Mutating a nanobody against the terminase small subunit

The target, the terminase small subunit or possibly one domain of it: MSLTVKQEIFVQRLIEGYSQREAYKFAYDCDNMKDETIDTRASRLLKECKVSARYEELKNELKQKMFYTVEKANEDLEWIKNKAKEDIEYRGIKQANATTYLGAVKQQIDLNGITIKEAKEDIDNVIKFEIVGAKNE

The starting binder, a nanobody: QVQLVESGGGLVQAGDSLRLSCAASGRTSSIYVMGWFRQAPGKERERVASILWRGDDTDYADSVKGRFTISRDNAKRTLYLQMNTLKPEDTAVYYCAAWPFLDKDYWGQGTQVTVSS

In silico complex, binder last:
Amino acid sequence: MSLTVKQEIFVQRLIEGYSQREAYKFAYDCDNMKDETIDTRASRLLKECKVSARYEELKNELKQKMFYTVEKANEDLEWIKNKAKEDIEYRGIKQANATTYLGAVKQQIDLNGITIKEAKEDIDNVIKFEIVGAKNE
Amino acid sequence: QVQLVESGGGLVQAGDSLRLSCAASGRTSSIYVMGWFRQAPGKERERVASILWRGDDTDYADSVKGRFTISRDNAKRTLYLQMNTLKPEDTAVYYCAAWPFLDKDYWGQGTQVTVSS
Repeated sequence: MSLTVKQEIFVQRLIEGYSQREAYKFAYDCDNMKDETIDTRASRLLKECKVSARYEELKNELKQKMFYTVEKANEDLEWIKNKAKEDIEYRGIKQANATTYLGAVKQQIDLNGITIKEAKEDIDNVIKFEIVGAKNE
Repeated sequence: QVQLVESGGGLVQAGDSLRLSCAASGRTSSIYVMGWFRQAPGKERERVASILWRGDDTDYADSVKGRFTISRDNAKRTLYLQMNTLKPEDTAVYYCAAWPFLDKDYWGQGTQVTVSS
């Protein structure tokens, strides 16, 4: 069952970050209403079954867009990480390029929820390569 | 982005009918509500009618209920306002508006409607 125009406007404003009071005032005529009455009506409106269901549907769409934004953020972090890596290769390790590289890695770890366990495994792999490095000439 | 272009305004006599159109172009897929607003000289812009872009509900200002009808054709991406029994008080610039999900509101340039006595 679809919402009324006013109900749809109300939930859309909530998703945009407006308070219940401001979203209600935007969607409904409140000329003769006290703020307390507006707050009570907004709260009751959001609890209506179809309104609550639509609100959750839109929150899920917002989460999907935020996930897309996370993907963009990973792309940007990968870009700057690679630029720092190129500078390290050209000029050697300097405080600025090392800080930039490690900062980007840290932000990617936080963004993707990667654990310290993975970093520990990487350290173990480095030790193994050091032992094997004599094969390379 | 969305572009809105109104048409159908003009000079008419009291009691006449007029039909406004609003062609929407660009990224229209996320529009959830469209509507008509009007602004008379020296007055604040007021809502005339609004419609769910994907649904059956409409909403009207009390001053136009029973006289104006909002409708849409999603295939043509066009919003309509049928204005019957026009009064001199309906004289205003009429604007088409669209509200997309998580985007700014978009407005047309407006079309003049003048109703003479």

The site is mostly helical. It takes in the target's first residues, from the loop at Ser2 to Thr4 through to Glu16, along with Phe26, Ala27 and a stretch from Leu58 to Lys65. Numbering runs sequentially along each chain, with no antibody scheme, and the nanobody's binding loops are called CDR1, CDR2 and CDR3. Nothing here is measured in a lab: all structures and outcomes are computed predictions. Each variant is made from, and compared with, the current lead, which at first is the starting binder.

1. The binder's Phe101, in CDR3, rests against the target's Ile15, Leu58, Glu61 and Lys65. Is Phe101Ile predicted to bind worse than the current lead? Yes, far worse, and the variant cannot be placed on the target with confidence. Isoleucine is hydrophobic too, but shorter and branched near the backbone, so it probably cannot cover the surface that the flat ring spans.

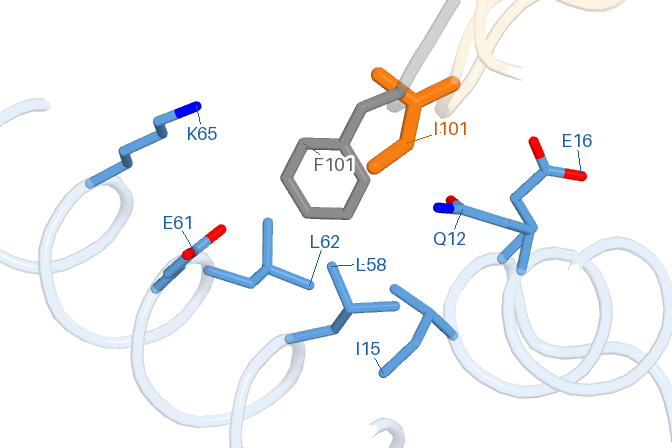
Phe101Ile, with the old side chain in gray, the new one in orange and target residues, including Ile15, Leu58, Glu61 and Lys65, in blue. Here and below, any dashes link polar atoms that lie close in one sampled model; the text counts only contacts that most of the models share.

2. Next in CDR3, Leu102 lies against the target's Glu16, Leu62 and Lys65. Is Leu102Glu likely to strengthen binding? No, it is predicted to weaken it greatly, and no reliable pose emerges. Although a lysine is within reach, the new carboxylate would probably sit against hydrophobic Leu62 and be repelled by Glu16.

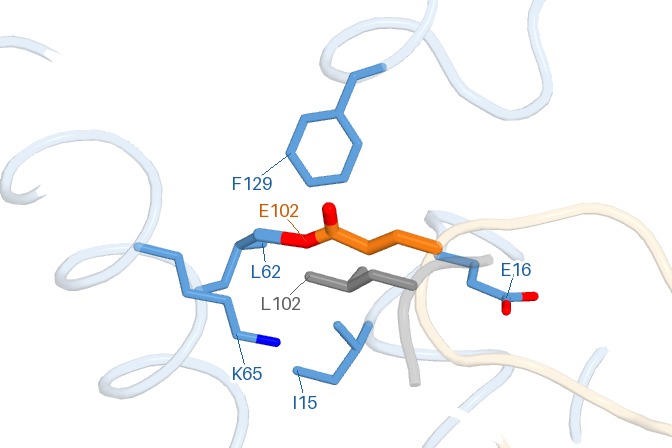
Leu102Glu near the target's Ile15, Glu16, Leu62 and Lys65.

3. Asp103, also in CDR3, only grazes the target's Glu16. What does Asp103Gly do to complex formation? It is predicted to disfavor it strongly, leaving the binder's position uncertain. So faint a contact does not explain this. Glycine may make the loop too flexible to hold its neighbors in place.

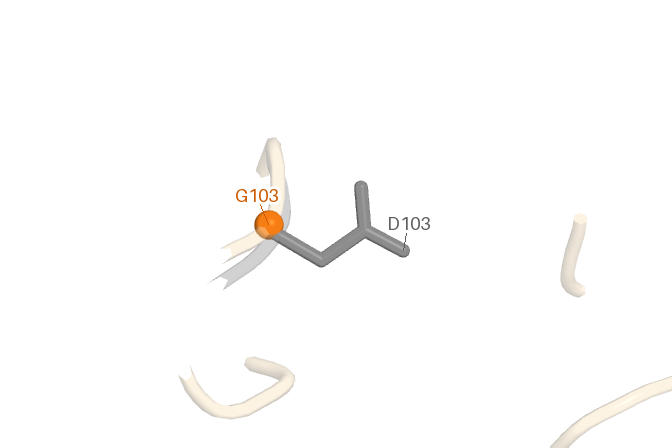
Asp103Gly laid onto the earlier design's pose, with no target residue close enough to draw.

4. The binder's Asp105, in CDR3, forms a salt bridge with the target's Arg13. Is Asp105Asn expected to bind worse than the current lead? Yes, by a wide margin, with no dependable pose. Asparagine keeps the size of aspartate but drops its charge, which suggests that the attraction to Arg13 is what matters.

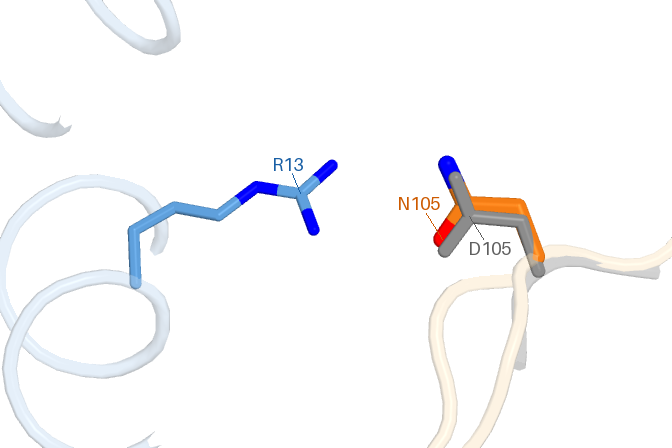
Asp105Asn beside the target's Arg13.

5. In CDR2, Ile51 brushes the target's Val5. Is Ile51Val likely to strengthen binding? No, the prediction is neutral, and the lead stays as it is. Valine makes the same faint contact, so the lost methyl group seems to matter little.

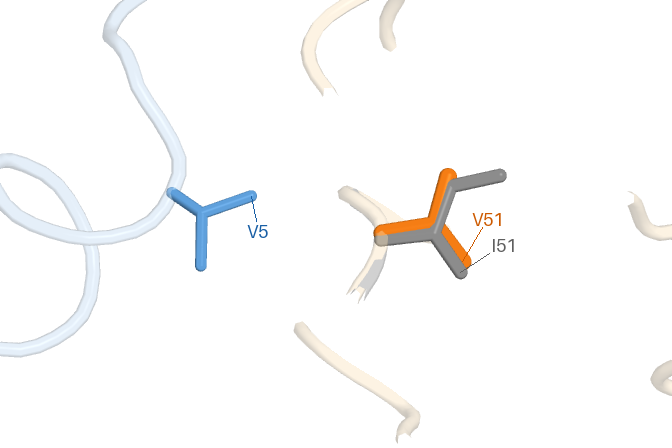
Ile51Val near the target's Val5.

6. Return to the binder's Phe101, lying on the target's Ile15, Leu58, Glu61 and Lys65. How does Phe101Tyr affect complex formation? It is predicted to leave it about unchanged, so phenylalanine stays. Tyrosine keeps the packing on Ile15, Leu58 and Lys65, loses that on Glu61, and hydrogen bonds to the backbone of Leu58 and Leu62. Set beside the isoleucine variant, this suggests that the aromatic ring does the work and the hydroxyl adds no net benefit.

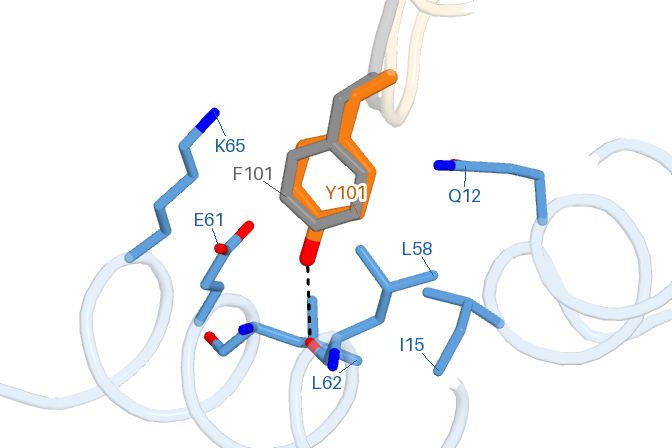
Phe101Tyr among the target's Ile15, Leu58, Glu61, Leu62 and Lys65.

7. Asp57, in CDR2, nestles against the target's Thr4 and Val5 and hydrogen bonds to the backbone of Val5. Is Asp57Asn predicted to be a worse binder than the current lead? Yes, much worse, and its placement becomes unreliable. Val5 lies at the start of a helix, where exposed backbone NH groups suit a negative charge. A neutral amide is probably a poorer partner for them.

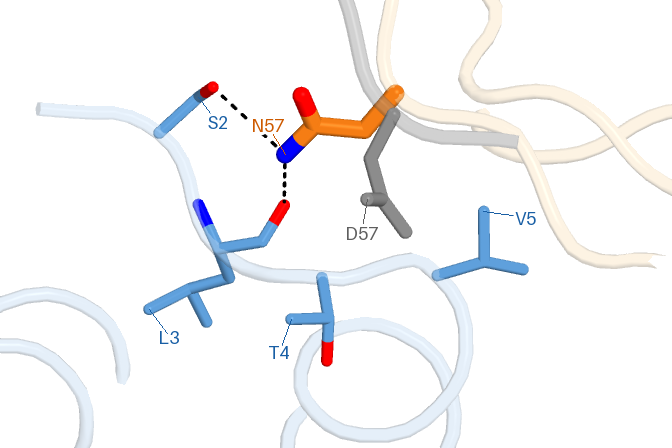
Asp57Asn beside the target's Ser2, Leu3, Thr4 and Val5.

8. The binder's Ser30, in CDR1, has no lasting contact with the target. Is Ser30Asp likely to strengthen binding? Yes, it is predicted to, and this variant becomes the current lead. The aspartate forms a salt bridge with the target's Lys65. The gain probably comes from adding a charge pair at the rim, where no existing contact has to be given up.

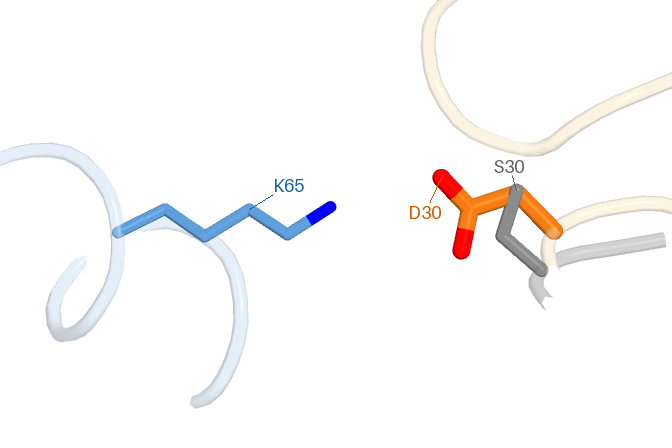
Ser30Asp beside the target's Lys65.

9. Ser50, in CDR2, is only in light contact with the target's Val5. What does Ser50Ala do to complex formation? It is predicted to favor it, and the mutation joins Ser30Asp in the lead. Alanine touches Val5 just as lightly, so its own contacts do not explain the gain. However, the binder's framework residue Arg47 no longer sits close to the like charge of the target's Lys6, and now hydrogen bonds to the backbone of the target's Ala27. The benefit may come from that rearrangement.

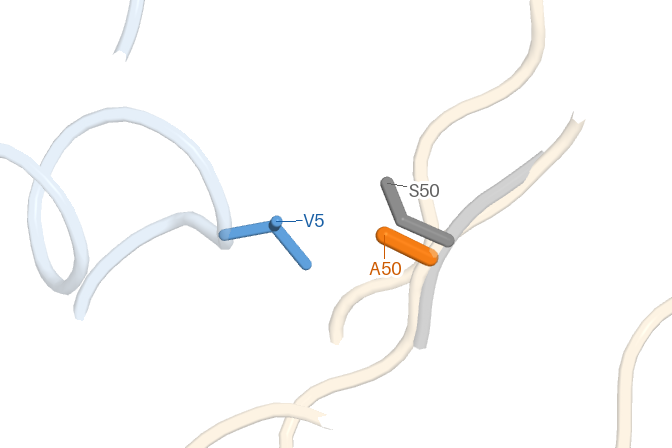
Ser50Ala near the target's Val5.

10. In this lead, the binder's Leu102 packs against the target's Ile15 and Leu62. Is Leu102Met expected to bind worse than the current lead? No, about the same, and leucine is kept. Methionine holds those contacts and adds Glu16, while the binder's Phe101 reaches Leu62. Given the glutamate result, this position appears to need hydrophobic character more than an exact shape.

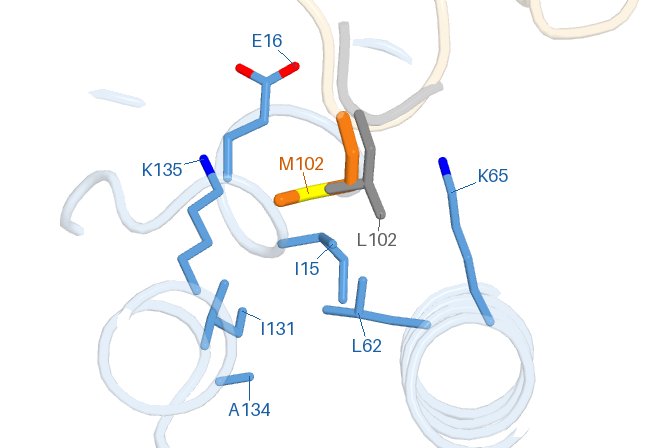
Leu102Met near the target's Ile15, Glu16, Leu62 and Lys65.

11. Tyr32, in CDR1, lies along the target's Glu8 and Gln12. Is Tyr32Trp likely to strengthen binding? No, a large loss is predicted, with no trustworthy pose. The wider indole may not fit against the helix, and it lacks tyrosine's hydroxyl. One aromatic residue cannot always stand in for another.

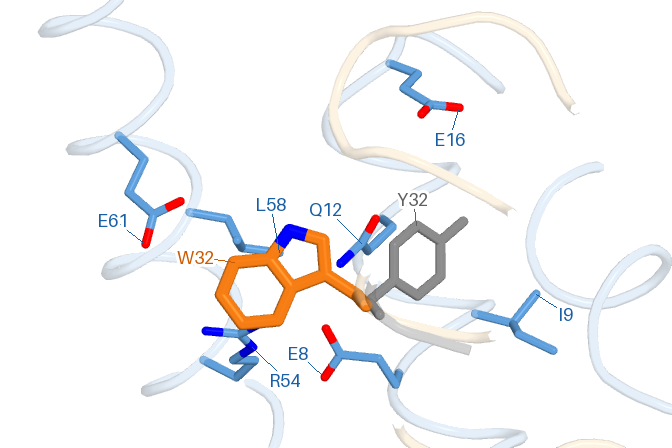
Tyr32Trp near the target's Glu8, Ile9 and Gln12.

12. The binder's Asp56, in CDR2, makes no consistent contact with the target. How does Asp56Glu affect complex formation? It is predicted to leave it much as it is, and the lead is unchanged. Glutamate finds no steady partner either. Unlike its neighbor Asp57, this residue seems to lie outside the interface.

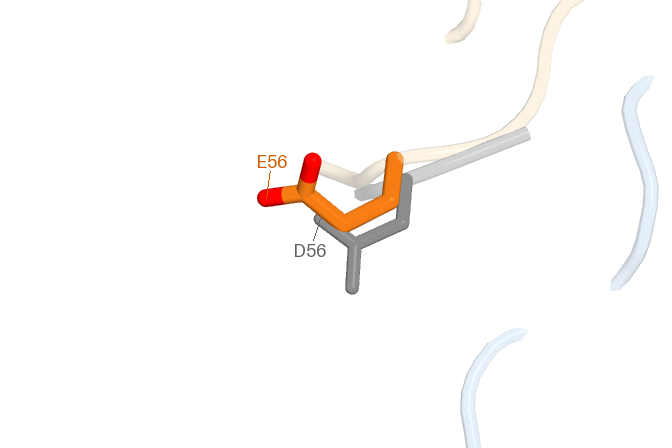
Asp56Glu, with no target residue near enough to show.

13. Pro100, in CDR3, just skims the target's Glu16. Is Pro100Asn predicted to bind worse than the current lead? Yes, far worse. Asparagine skims Glu16 as well, but the binder's Phe101 loses its packing on the target's Ile15, and the binder's Arg27 comes close to the like charge of the target's Lys65. Proline restricts the backbone, so its likely role is to shape the loop that presents Phe101.

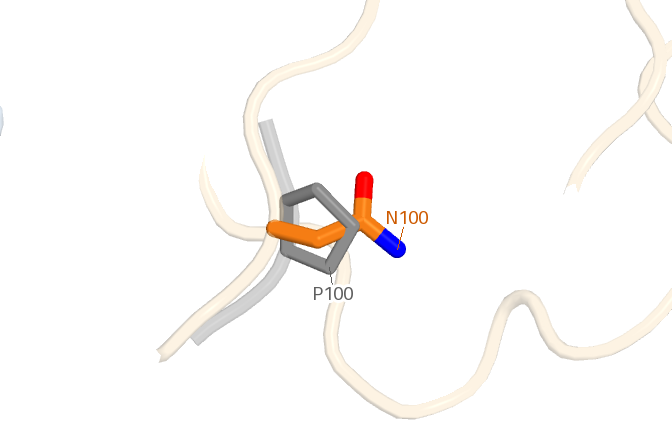
Pro100Asn, with no target residue within drawing range.

14. The binder's Trp99, in CDR3, sits on the target's Ile9. Is Trp99Asp likely to strengthen binding? No, it is predicted to weaken it, and is not kept. Aspartate gives up Ile9 and forms a salt bridge with the target's Arg13, but lies near the like-charged Glu16. The binder's Asp105 loses its own bridge to Arg13, its Val33 leaves the target's Val5, and its Arg47 loses the bond to Ala27, though its Phe101 gains the target's Leu62. The new bridge apparently just replaces an old one, at the cost of hydrophobic packing.

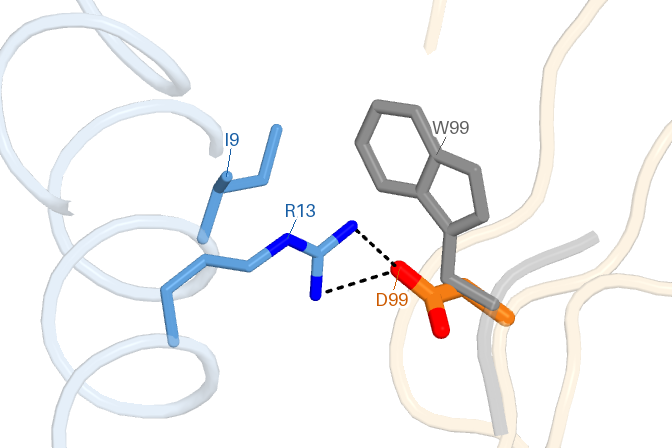
Trp99Asp near the target's Ile9 and Arg13.

15. Leu52, in CDR2, fits against the target's Val5 and Glu8. What does Leu52Phe do to complex formation? It is predicted to disfavor it heavily, and no convincing pose is found. Both side chains are hydrophobic, so shape is the likely problem: the rigid ring may be too bulky this close to the helix.

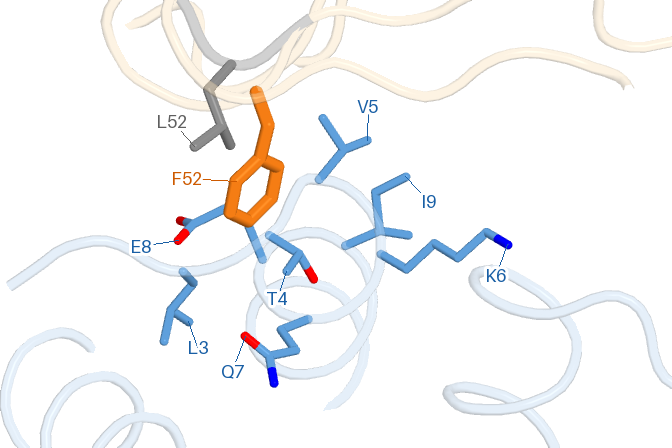
Leu52Phe laid onto the earlier design's pose, near the target's Thr4, Val5, Glu8 and Ile9.

16. The binder's Asp105 still pairs with the target's Arg13, now in a lead carrying Ser30Asp/Ser50Ala. Is Asp105Asn expected to bind worse than this lead? Yes, though the drop is smaller than it was from the starting binder. Asparagine only grazes the target's Arg13 and Glu137. The binder's Arg47 loses its bond to the target's Ala27, while its Phe101 picks up Leu62. The improved background may cushion the loss, but both comparisons point to a need for the charge.

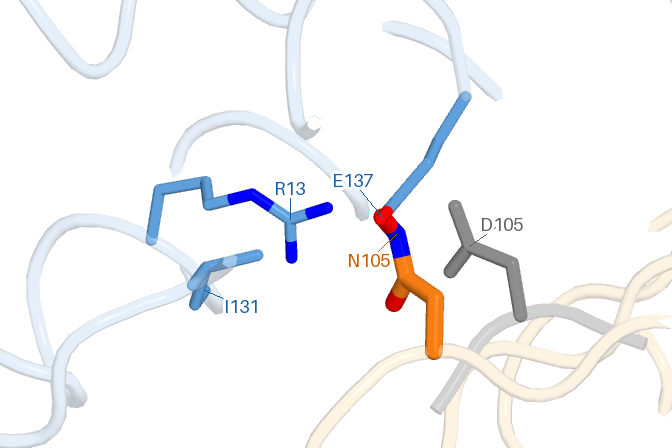
Asp105Asn near the target's Arg13, Ile131 and Glu137.

17. Asp59, in CDR2, packs against the target's Val5 and Lys6 and forms a salt bridge with the lysine. Is Asp59Leu likely to strengthen binding? No, it is predicted to weaken it severely, and the pose becomes uncertain. Leucine might suit Val5, but it cannot balance the charge of Lys6, which is probably this position's main job.

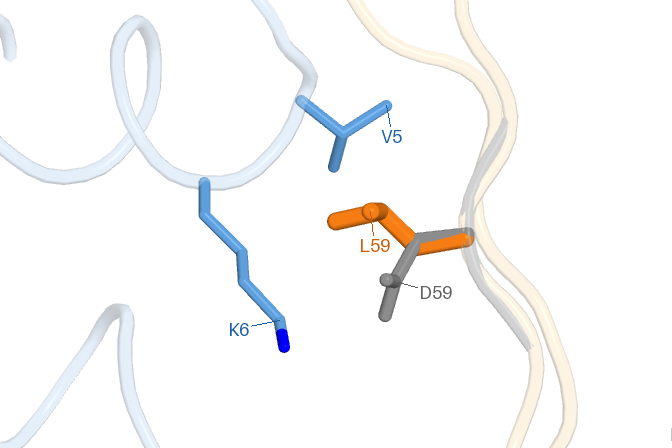
Asp59Leu laid onto the earlier design's pose, beside the target's Val5 and Lys6.

18. Consider again the binder's Trp99, resting on the target's Ile9. How does Trp99Met affect complex formation? It is predicted to favor it, and the variant becomes the current lead. Methionine keeps the contact with Ile9, and the binder's Tyr32 and Val33 now pack against that residue too. Unlike aspartate, methionine stays hydrophobic, and being slimmer and more flexible than tryptophan, it probably lets its neighbors close in.

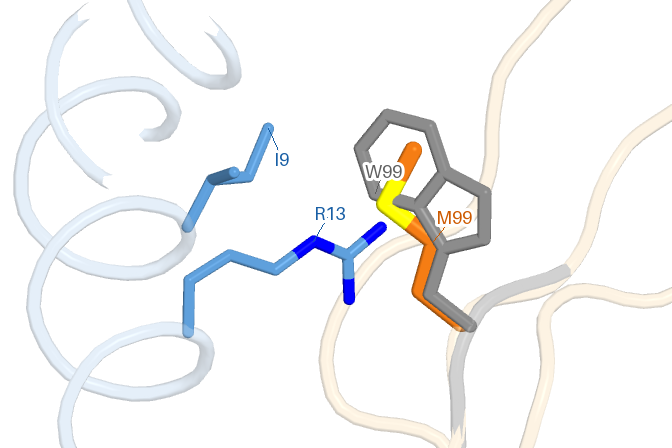
Trp99Met near the target's Ile9 and Arg13.

The best design overall carries Ser30Asp/Ser50Ala/Trp99Met: QVQLVESGGGLVQAGDSLRLSCAASGRTSDIYVMGWFRQAPGKERERVAAILWRGDDTDYADSVKGRFTISRDNAKRTLYLQMNTLKPEDTAVYYCAAMPFLDKDYWGQGTQVTVSS

It is predicted to bind far better than the starting binder, although its modelled interface is only moderately confident.

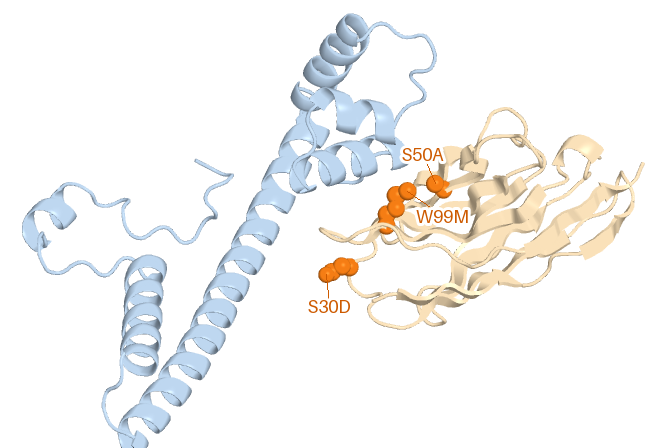
The whole final complex, with the target in pale blue, the binder in pale orange and the side chains that differ from the start as orange spheres.

What does this target want from a binder? The predictions favor closely fitted side chains on its hydrophobic patches. Around the target's Val5 and Ile9, these are the binder's Tyr32, Val33, Leu52 and Met99, with the small Ala50 nearby. Around the target's Ile15, Leu58 and Leu62, they are phenylalanine or tyrosine at binder position 101 and leucine or methionine at 102. The binder's Pro100 and Asp103 are worth keeping, probably to hold that loop in shape.

The predictions also favor well-placed negative charges: the binder's Asp30 for the target's Lys65, Asp59 for Lys6, Asp105 for Arg13, and Asp57 for the backbone at the start of the first helix. Binder positions 51 and 56 tolerate the conservative changes tried. The changes to avoid are neutralizing Asp57, Asp59 or Asp105, putting an acid at 99 or 102 near the target's Glu16, enlarging the side chain at 32 or 52, and giving up the ring at 101.